# Side chains along a paired strand: a minibinder for a DUF5615 protein

Backbone hydrogen bonds can join two strands, but almost any sequence can offer them. The chemical problem is to choose side chains that suit one particular surface, here a strand and neighbouring helices on a DUF5615 domain-containing protein from Bacteroidota.

Target sequence: MKFLCDVHISIKFVKHINNSGIECVHINTILDKWFTADYTIAKFSDVNNFILITKDFDFKNSFLVNKSPKKLIKINLGNISNEKLIEIFSLNLEKIKSIDKEHNNFMIEIDKEYLNLLTY

Starting minibinder, 68 residues: PKKFIKIRIFLNQDLKLSYLKSKGIKKIKEFGDYEIYRRIDKDGTWIYIYNKKTGDVNKYFIRVIENQ

The binder's first strand pairs with the target strand running from Tyr114 to Thr119. Each variant is compared with the template, the best design so far. All structures and binding effects here come from computation rather than experiment.

## K6Q

Problem: What happens when glutamine replaces lysine in the binder's first strand?

Solution: Computed binding goes up sharply. Lys6 rests against target Asn116 and Leu118, while Gln6 keeps both contacts and hydrogen-bonds to Asn116. Either the new bond or the removal of positive charge could explain the gain. K6Q joins the template.

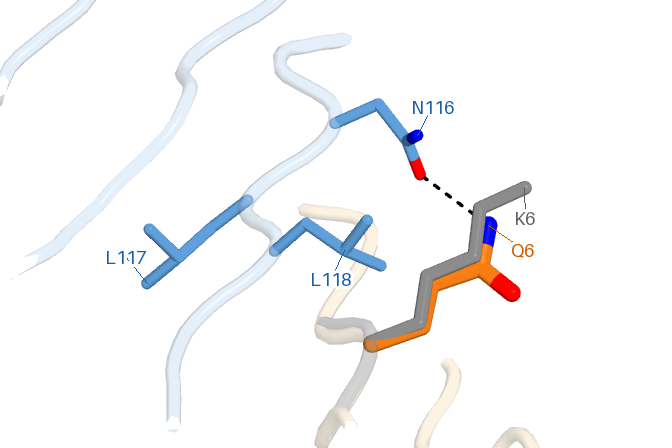
K6Q near target Asn116 and Leu118, with the old side chain gray, the new one orange and target residues blue. Throughout, dashed lines are the polar contacts of just the one model drawn; the text counts only contacts that most of the models share.

## I9L and F10R

Problem: How do leucine and arginine fare at this strand's end?

Solution: The pair is predicted to weaken binding greatly. Binder Ile9 normally meets target Lys95 and Leu115, while Phe10 only grazes Glu113 and Tyr114. The variant cannot be placed reliably, so contacts cannot separate altered branching from added charge.

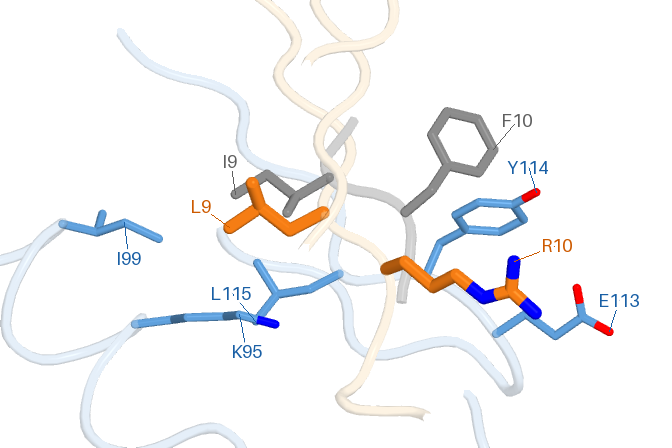
I9L and F10R near target Lys95, Glu113, Tyr114 and Leu115.

## I5L

Problem: Does moving a methyl branch at binder position 5 matter?

Solution: Computed binding holds about steady. Both residues pair through their backbone with target Thr119. Leucine adds packing there without evident benefit, and the template keeps isoleucine.

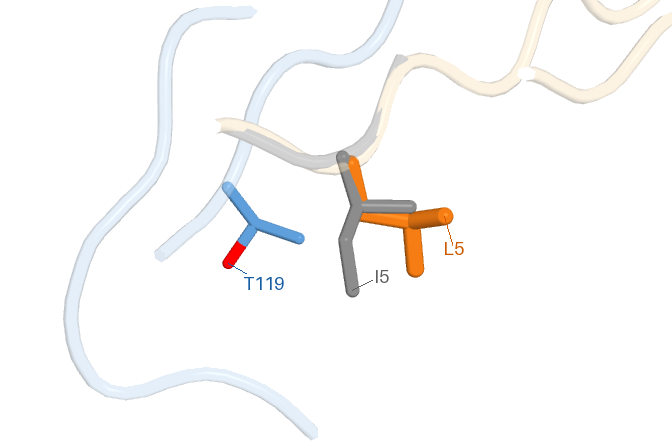
I5L beside target Thr119.

## F4I and L11M

Problem: What if the first strand takes isoleucine and the following loop takes methionine?

Solution: By the model, this variant is much less likely to bind. Binder Phe4 touches target Phe63, Leu64, Leu118 and Tyr120, whereas Ile4 reaches only Leu118. Met11 loses leucine's contacts with target Lys95 and Leu115, and binder Arg8 loses its bond to Asn116. Packing thins at both ends, so neither replacement can be blamed alone.

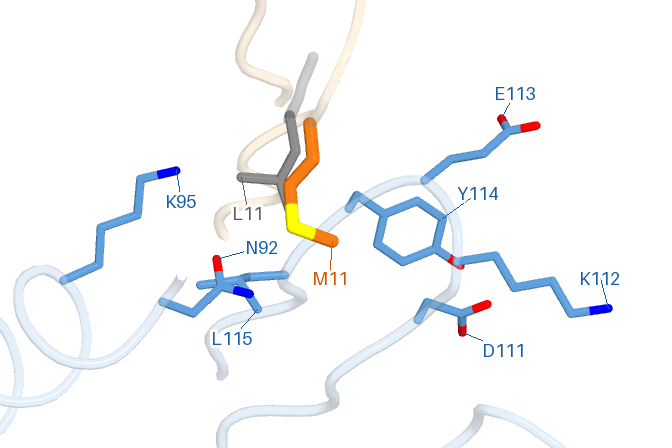
L11M among target Lys95, Glu113, Tyr114 and Leu115.

## P1M and F4Y

Problem: What do an N-terminal methionine and a hydroxyl on the Phe4 ring do?

Solution: They are predicted to leave binding about unchanged. Tyr4 preserves the ring's contacts and hydrogen-bonds to the backbone of target Leu64, while binder Lys2 bonds to that of target Val65. Met1 gives up proline's contact with target Tyr120. Neither replacement is kept.

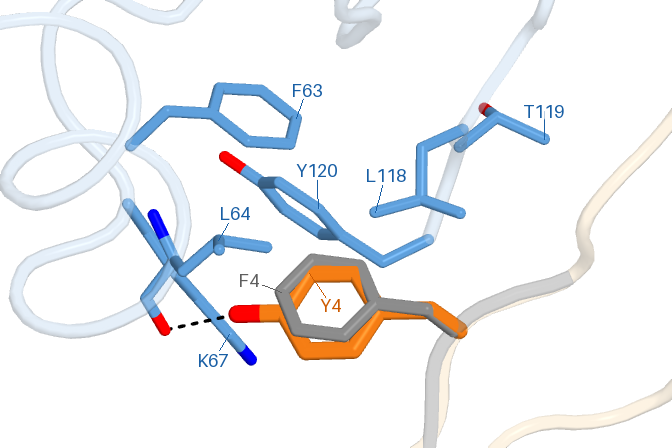
F4Y near target Phe63, Leu64, Leu118 and Tyr120.

## F4S

Problem: How does small, polar serine compare with the binder's Phe4?

Solution: It is predicted to diminish binding. Serine loses target Phe63 and Leu64 and merely brushes Leu118 and Tyr120, while binder Gln6 slips off Leu118. The ring probably matters because it spans the nonpolar surface between helix and strand.

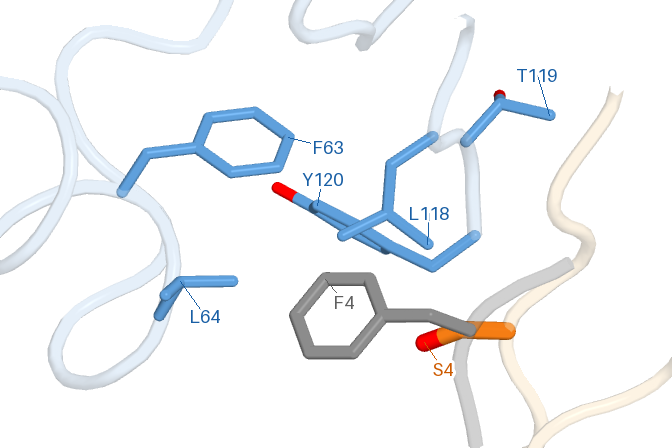
F4S near target Phe63, Leu64, Leu118 and Tyr120.

## I5Y and R8W

Problem: What follows from two more aromatic residues in the first strand?

Solution: Computed binding goes down. Tyr5 keeps the backbone bond to target Thr119. Trp8 lies against target Tyr114 and Asn116 but lacks arginine's hydrogen bond to the latter, and binder Phe4 leaves Phe63 and Leu64. Either loss could contribute.

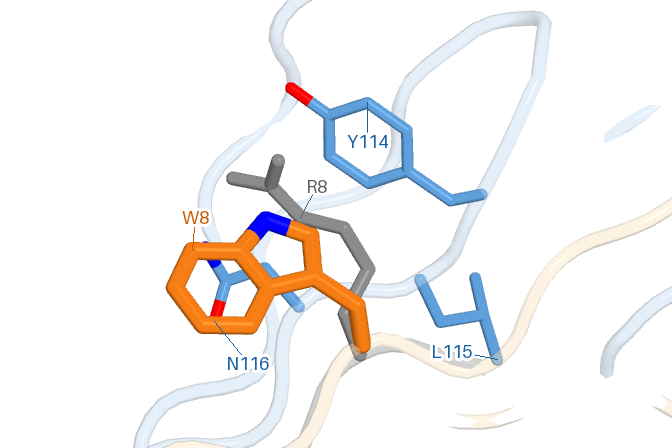
R8W beside target Tyr114 and Asn116.

## I9D and L11N

Problem: What if aspartate and asparagine sit where the binder's strand becomes a loop?

Solution: Computed binding goes down steeply, and no dependable arrangement emerges. In the template, Ile9 and Leu11 both lean on target Lys95 and Leu115. Lysine might seem to invite an acid, but its hydrocarbon stem may be the useful partner here.

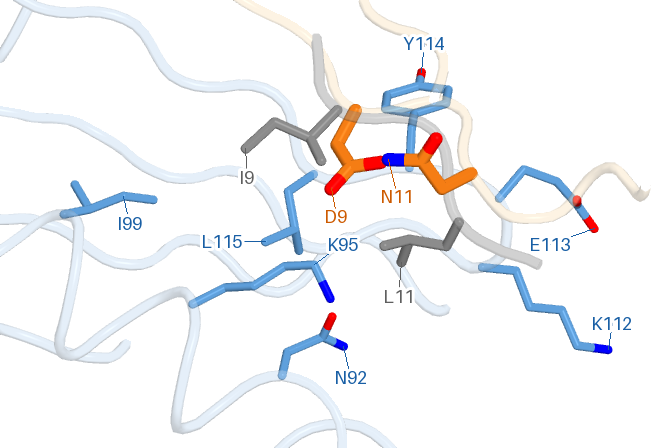
I9D and L11N near target Lys95 and Leu115, with the variant laid onto the template's pose.

## P1G and F4Y

Problem: How does Tyr4 behave alongside a flexible N-terminal glycine?

Solution: The variant is about as likely to bind as the template, by the model. Tyr4 retains the ring's packing and bonds to the backbones of target Phe63 and Leu64, binder Lys2 bonds to target Val65, and position 1 releases target Tyr120. Extra hydrogen bonds may do little more than replace bonds to water. The template stands.

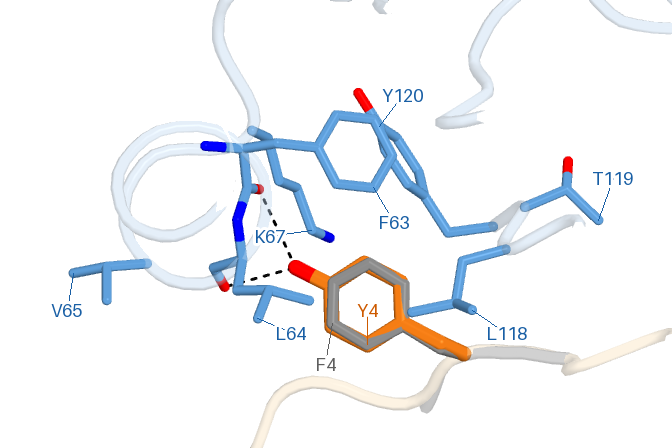
F4Y near target Phe63, Leu64, Val65 and Tyr120.

## I5L and R39K

Problem: What does Leu5 do when lysine also replaces arginine in the third strand?

Solution: Computed binding scarcely moves. Leu5 again adds packing against target Thr119, and neither residue at binder position 39 makes lasting contact with the target. Neither replacement is carried forward.

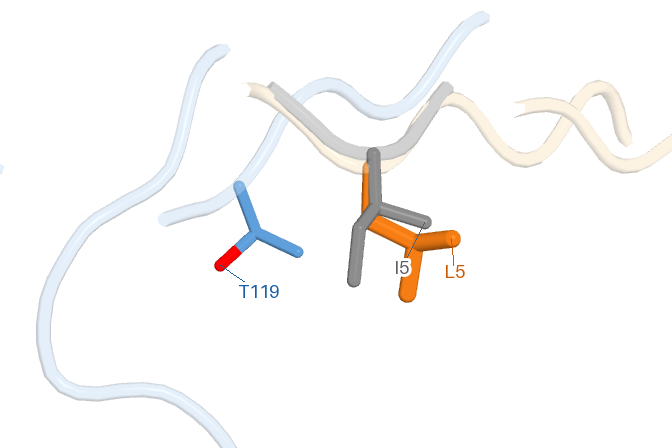
I5L next to target Thr119.

## Q6L

Problem: What is the effect of a nonpolar side chain at binder position 6?

Solution: Predicted binding stays level, and Gln6 remains. Leucine touches target Asn116 and Leu118 without glutamine's hydrogen bond. This suggests that the K6Q gain owes more to removing lysine than to making that bond.

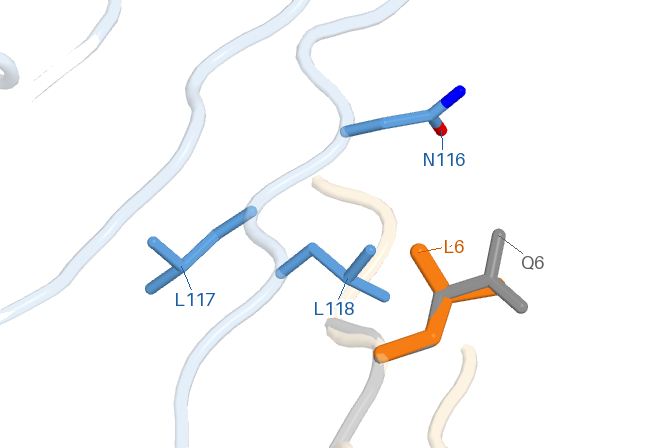
Q6L beside target Asn116 and Leu118.

## K2N and N67V

Problem: What comes of asparagine in the first strand and valine in the fifth?

Solution: Together they are predicted to boost binding greatly. Binder Lys2 has no stable contact, but Asn2 hydrogen-bonds to the backbones of target Leu64 and Val65 and rests against target Lys67. Binder Val67 settles on Leu64, which Asn67 only skims, and binder Ile65 gains contact with target Leu118. The pair appears to secure the end of the target helix, though individual shares are unknown. Both join the template.

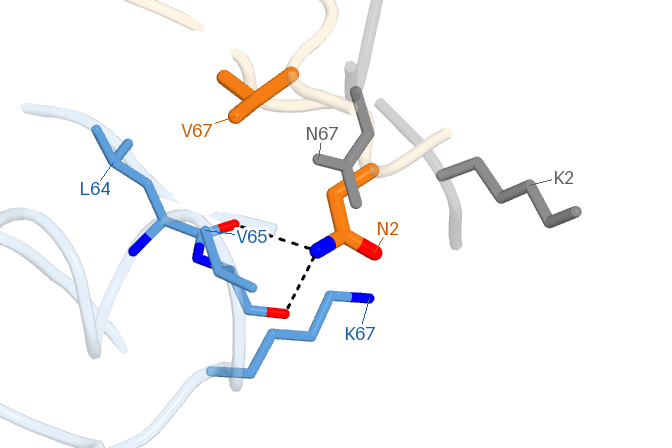
K2N and N67V near target Leu64, Val65 and Lys67.

## F4Y and I65W

Problem: How does this template respond to Tyr4 plus a fifth-strand tryptophan?

Solution: It becomes less likely to bind, by the model. Tyr4 adds bonds to the target backbone, and Trp65 reaches target Leu64 as well as Leu118. However, binder Asn2 loses its hydrogen bonds and packing, perhaps displaced by the larger residues.

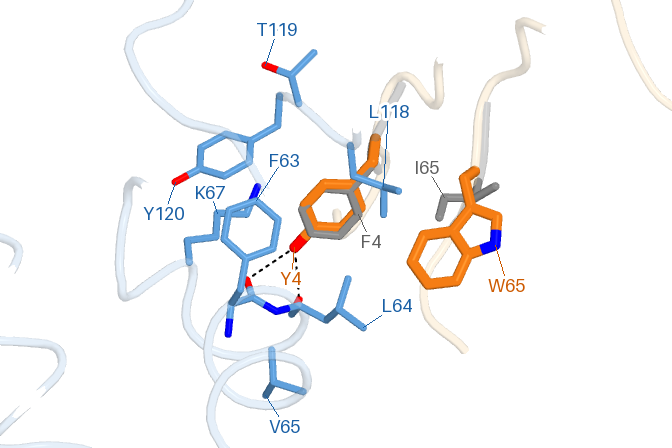
F4Y and I65W near target Phe63, Leu64 and Leu118.

## I5Y

Problem: What does tyrosine at binder position 5 do alone?

Solution: It is predicted to weaken binding. The backbone bond to target Thr119 persists, so the contacts do not explain the decline.

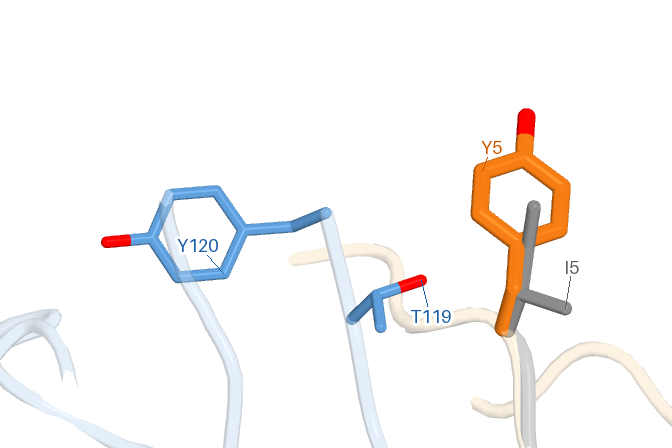
I5Y beside target Thr119 and Tyr120.

## N2E and V67E

Problem: What happens with a glutamate near each end of the binder?

Solution: Computed binding goes down markedly. Glu2 still touches target Lys67 but loses the bonds to the backbones of Leu64 and Val65, plausibly because a carboxylate cannot donate hydrogen bonds as an amide does. Glu67 hardly reaches nonpolar Leu64, and binder Ile65 loses target Leu118.

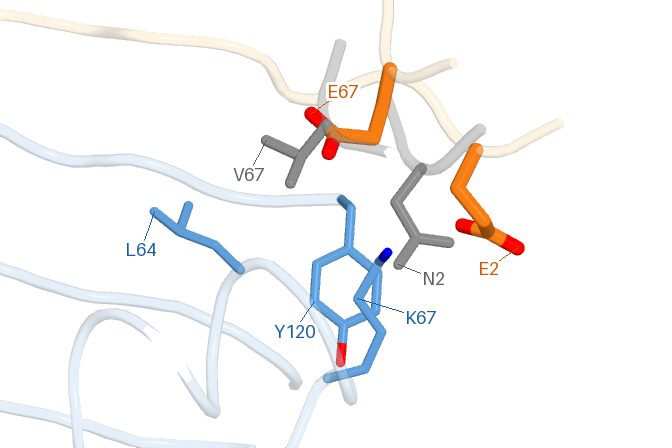
N2E and V67E near target Leu64 and Lys67, with the old binder laid onto the new pose.

## F4H

Problem: How does histidine's ring serve at binder position 4?

Solution: This replacement is predicted to diminish binding severely. His4 contacts target Thr119 and Tyr120, abandoning Phe63, Leu64 and Leu118, and binder Asn2 loses its hold too. A smaller, more polar ring seems poorly matched to this patch.

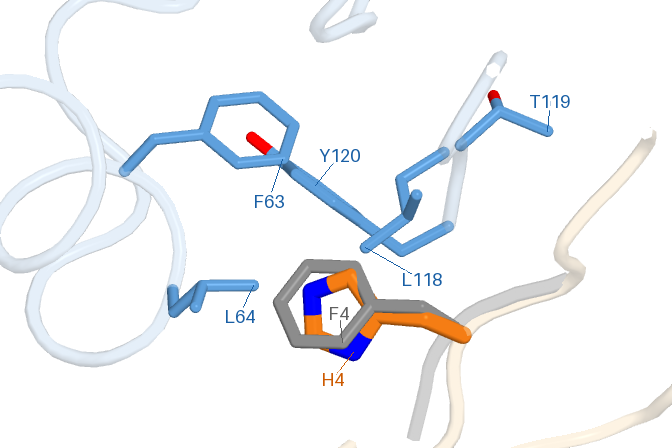
F4H near target Phe63, Leu64, Thr119 and Tyr120.

## F4I and I65P

Problem: What results from Ile4 combined with a fifth-strand proline?

Solution: The variant is far less likely to bind, by the model. Ile4 misses target Phe63 and Pro65 leaves target Leu118. Binder Asn2 loses its hydrogen bonds, and binder Val67 parts from Leu64. Proline, lacking a backbone NH, may also distort its strand.

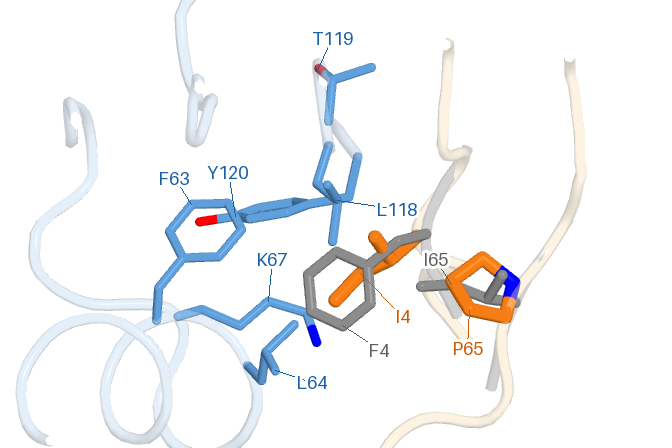
F4I and I65P near target Phe63, Leu64 and Leu118.

## F4D

Problem: What does a negative charge do at binder position 4?

Solution: It is predicted to weaken binding substantially. Asp4 forms a salt bridge with target Lys67, but the ring's packing and binder Asn2's contacts disappear. The charge pair apparently cannot repay those losses.

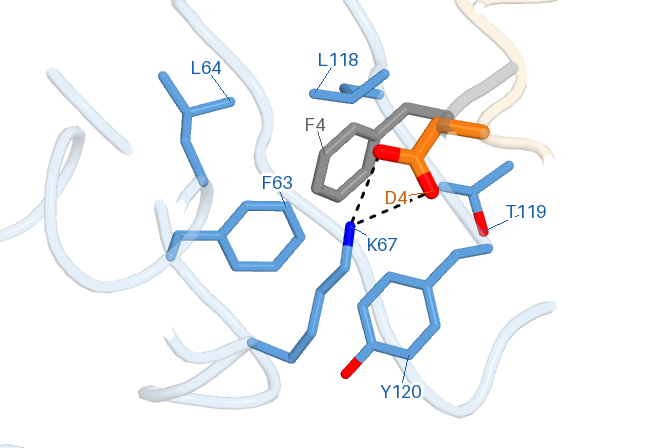
F4D near target Phe63, Leu64, Lys67 and Leu118.

## I9N

Problem: How does asparagine alone fare at binder position 9?

Solution: Computed binding goes down a long way. The backbone bond to target Leu115 survives, but packing against Lys95 vanishes and the binder shifts. Binder Phe4 and Leu11 lose target Leu118 and Leu115 respectively, and Arg8 loses its bond to Asn116. Isoleucine probably helps seat the whole strand.

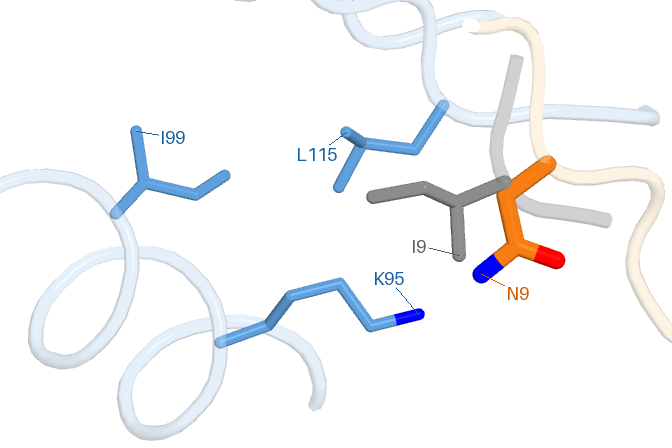
I9N near target Lys95, Ile99 and Leu115.

## What this target wants

The best design carries K2N, K6Q and N67V, which together are predicted to strengthen binding greatly over the start.

Final sequence: PNKFIQIRIFLNQDLKLSYLKSKGIKKIKEFGDYEIYRRIDKDGTWIYIYNKKTGDVNKYFIRVIEVQ

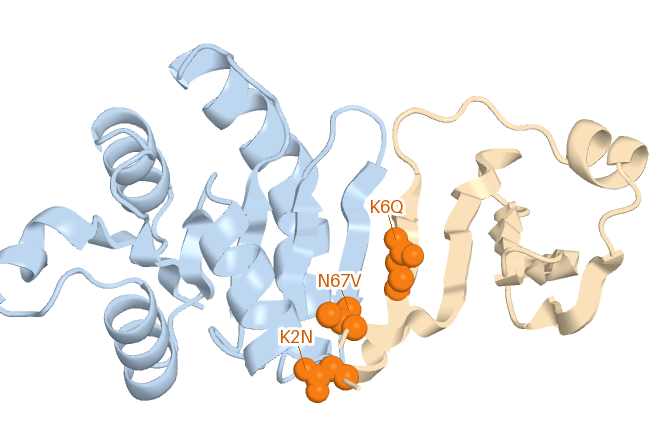
The final complex, with the target pale blue, the binder pale orange and side chains that differ from the start as orange spheres.

The predictions favor a strand paired through the backbones of binder positions 5, 7 and 9, with nonpolar anchors at both ends. Binder Phe4 covers target Phe63, Leu64, Leu118 and Tyr120, while Ile9 and Leu11 sit around target Lys95 and Leu115. Tyr4 is tolerated in variants with Lys2, but is not shown to work beside Asn2.

Between the anchors, the predictions favor isoleucine or leucine at binder position 5, uncharged glutamine or leucine at 6, and probably Arg8 for its bond to target Asn116. At the end of the target helix, they favor the binder's Asn2 amide together with nonpolar Val67, with Ile65 nearby.

They discourage lysine at binder position 6, tyrosine at 5, small polar or charged residues and histidine at 4, asparagine at 9, and paired glutamates at 2 and 67. In these models, a new polar contact is worth little if it costs the packing or bonds already in place.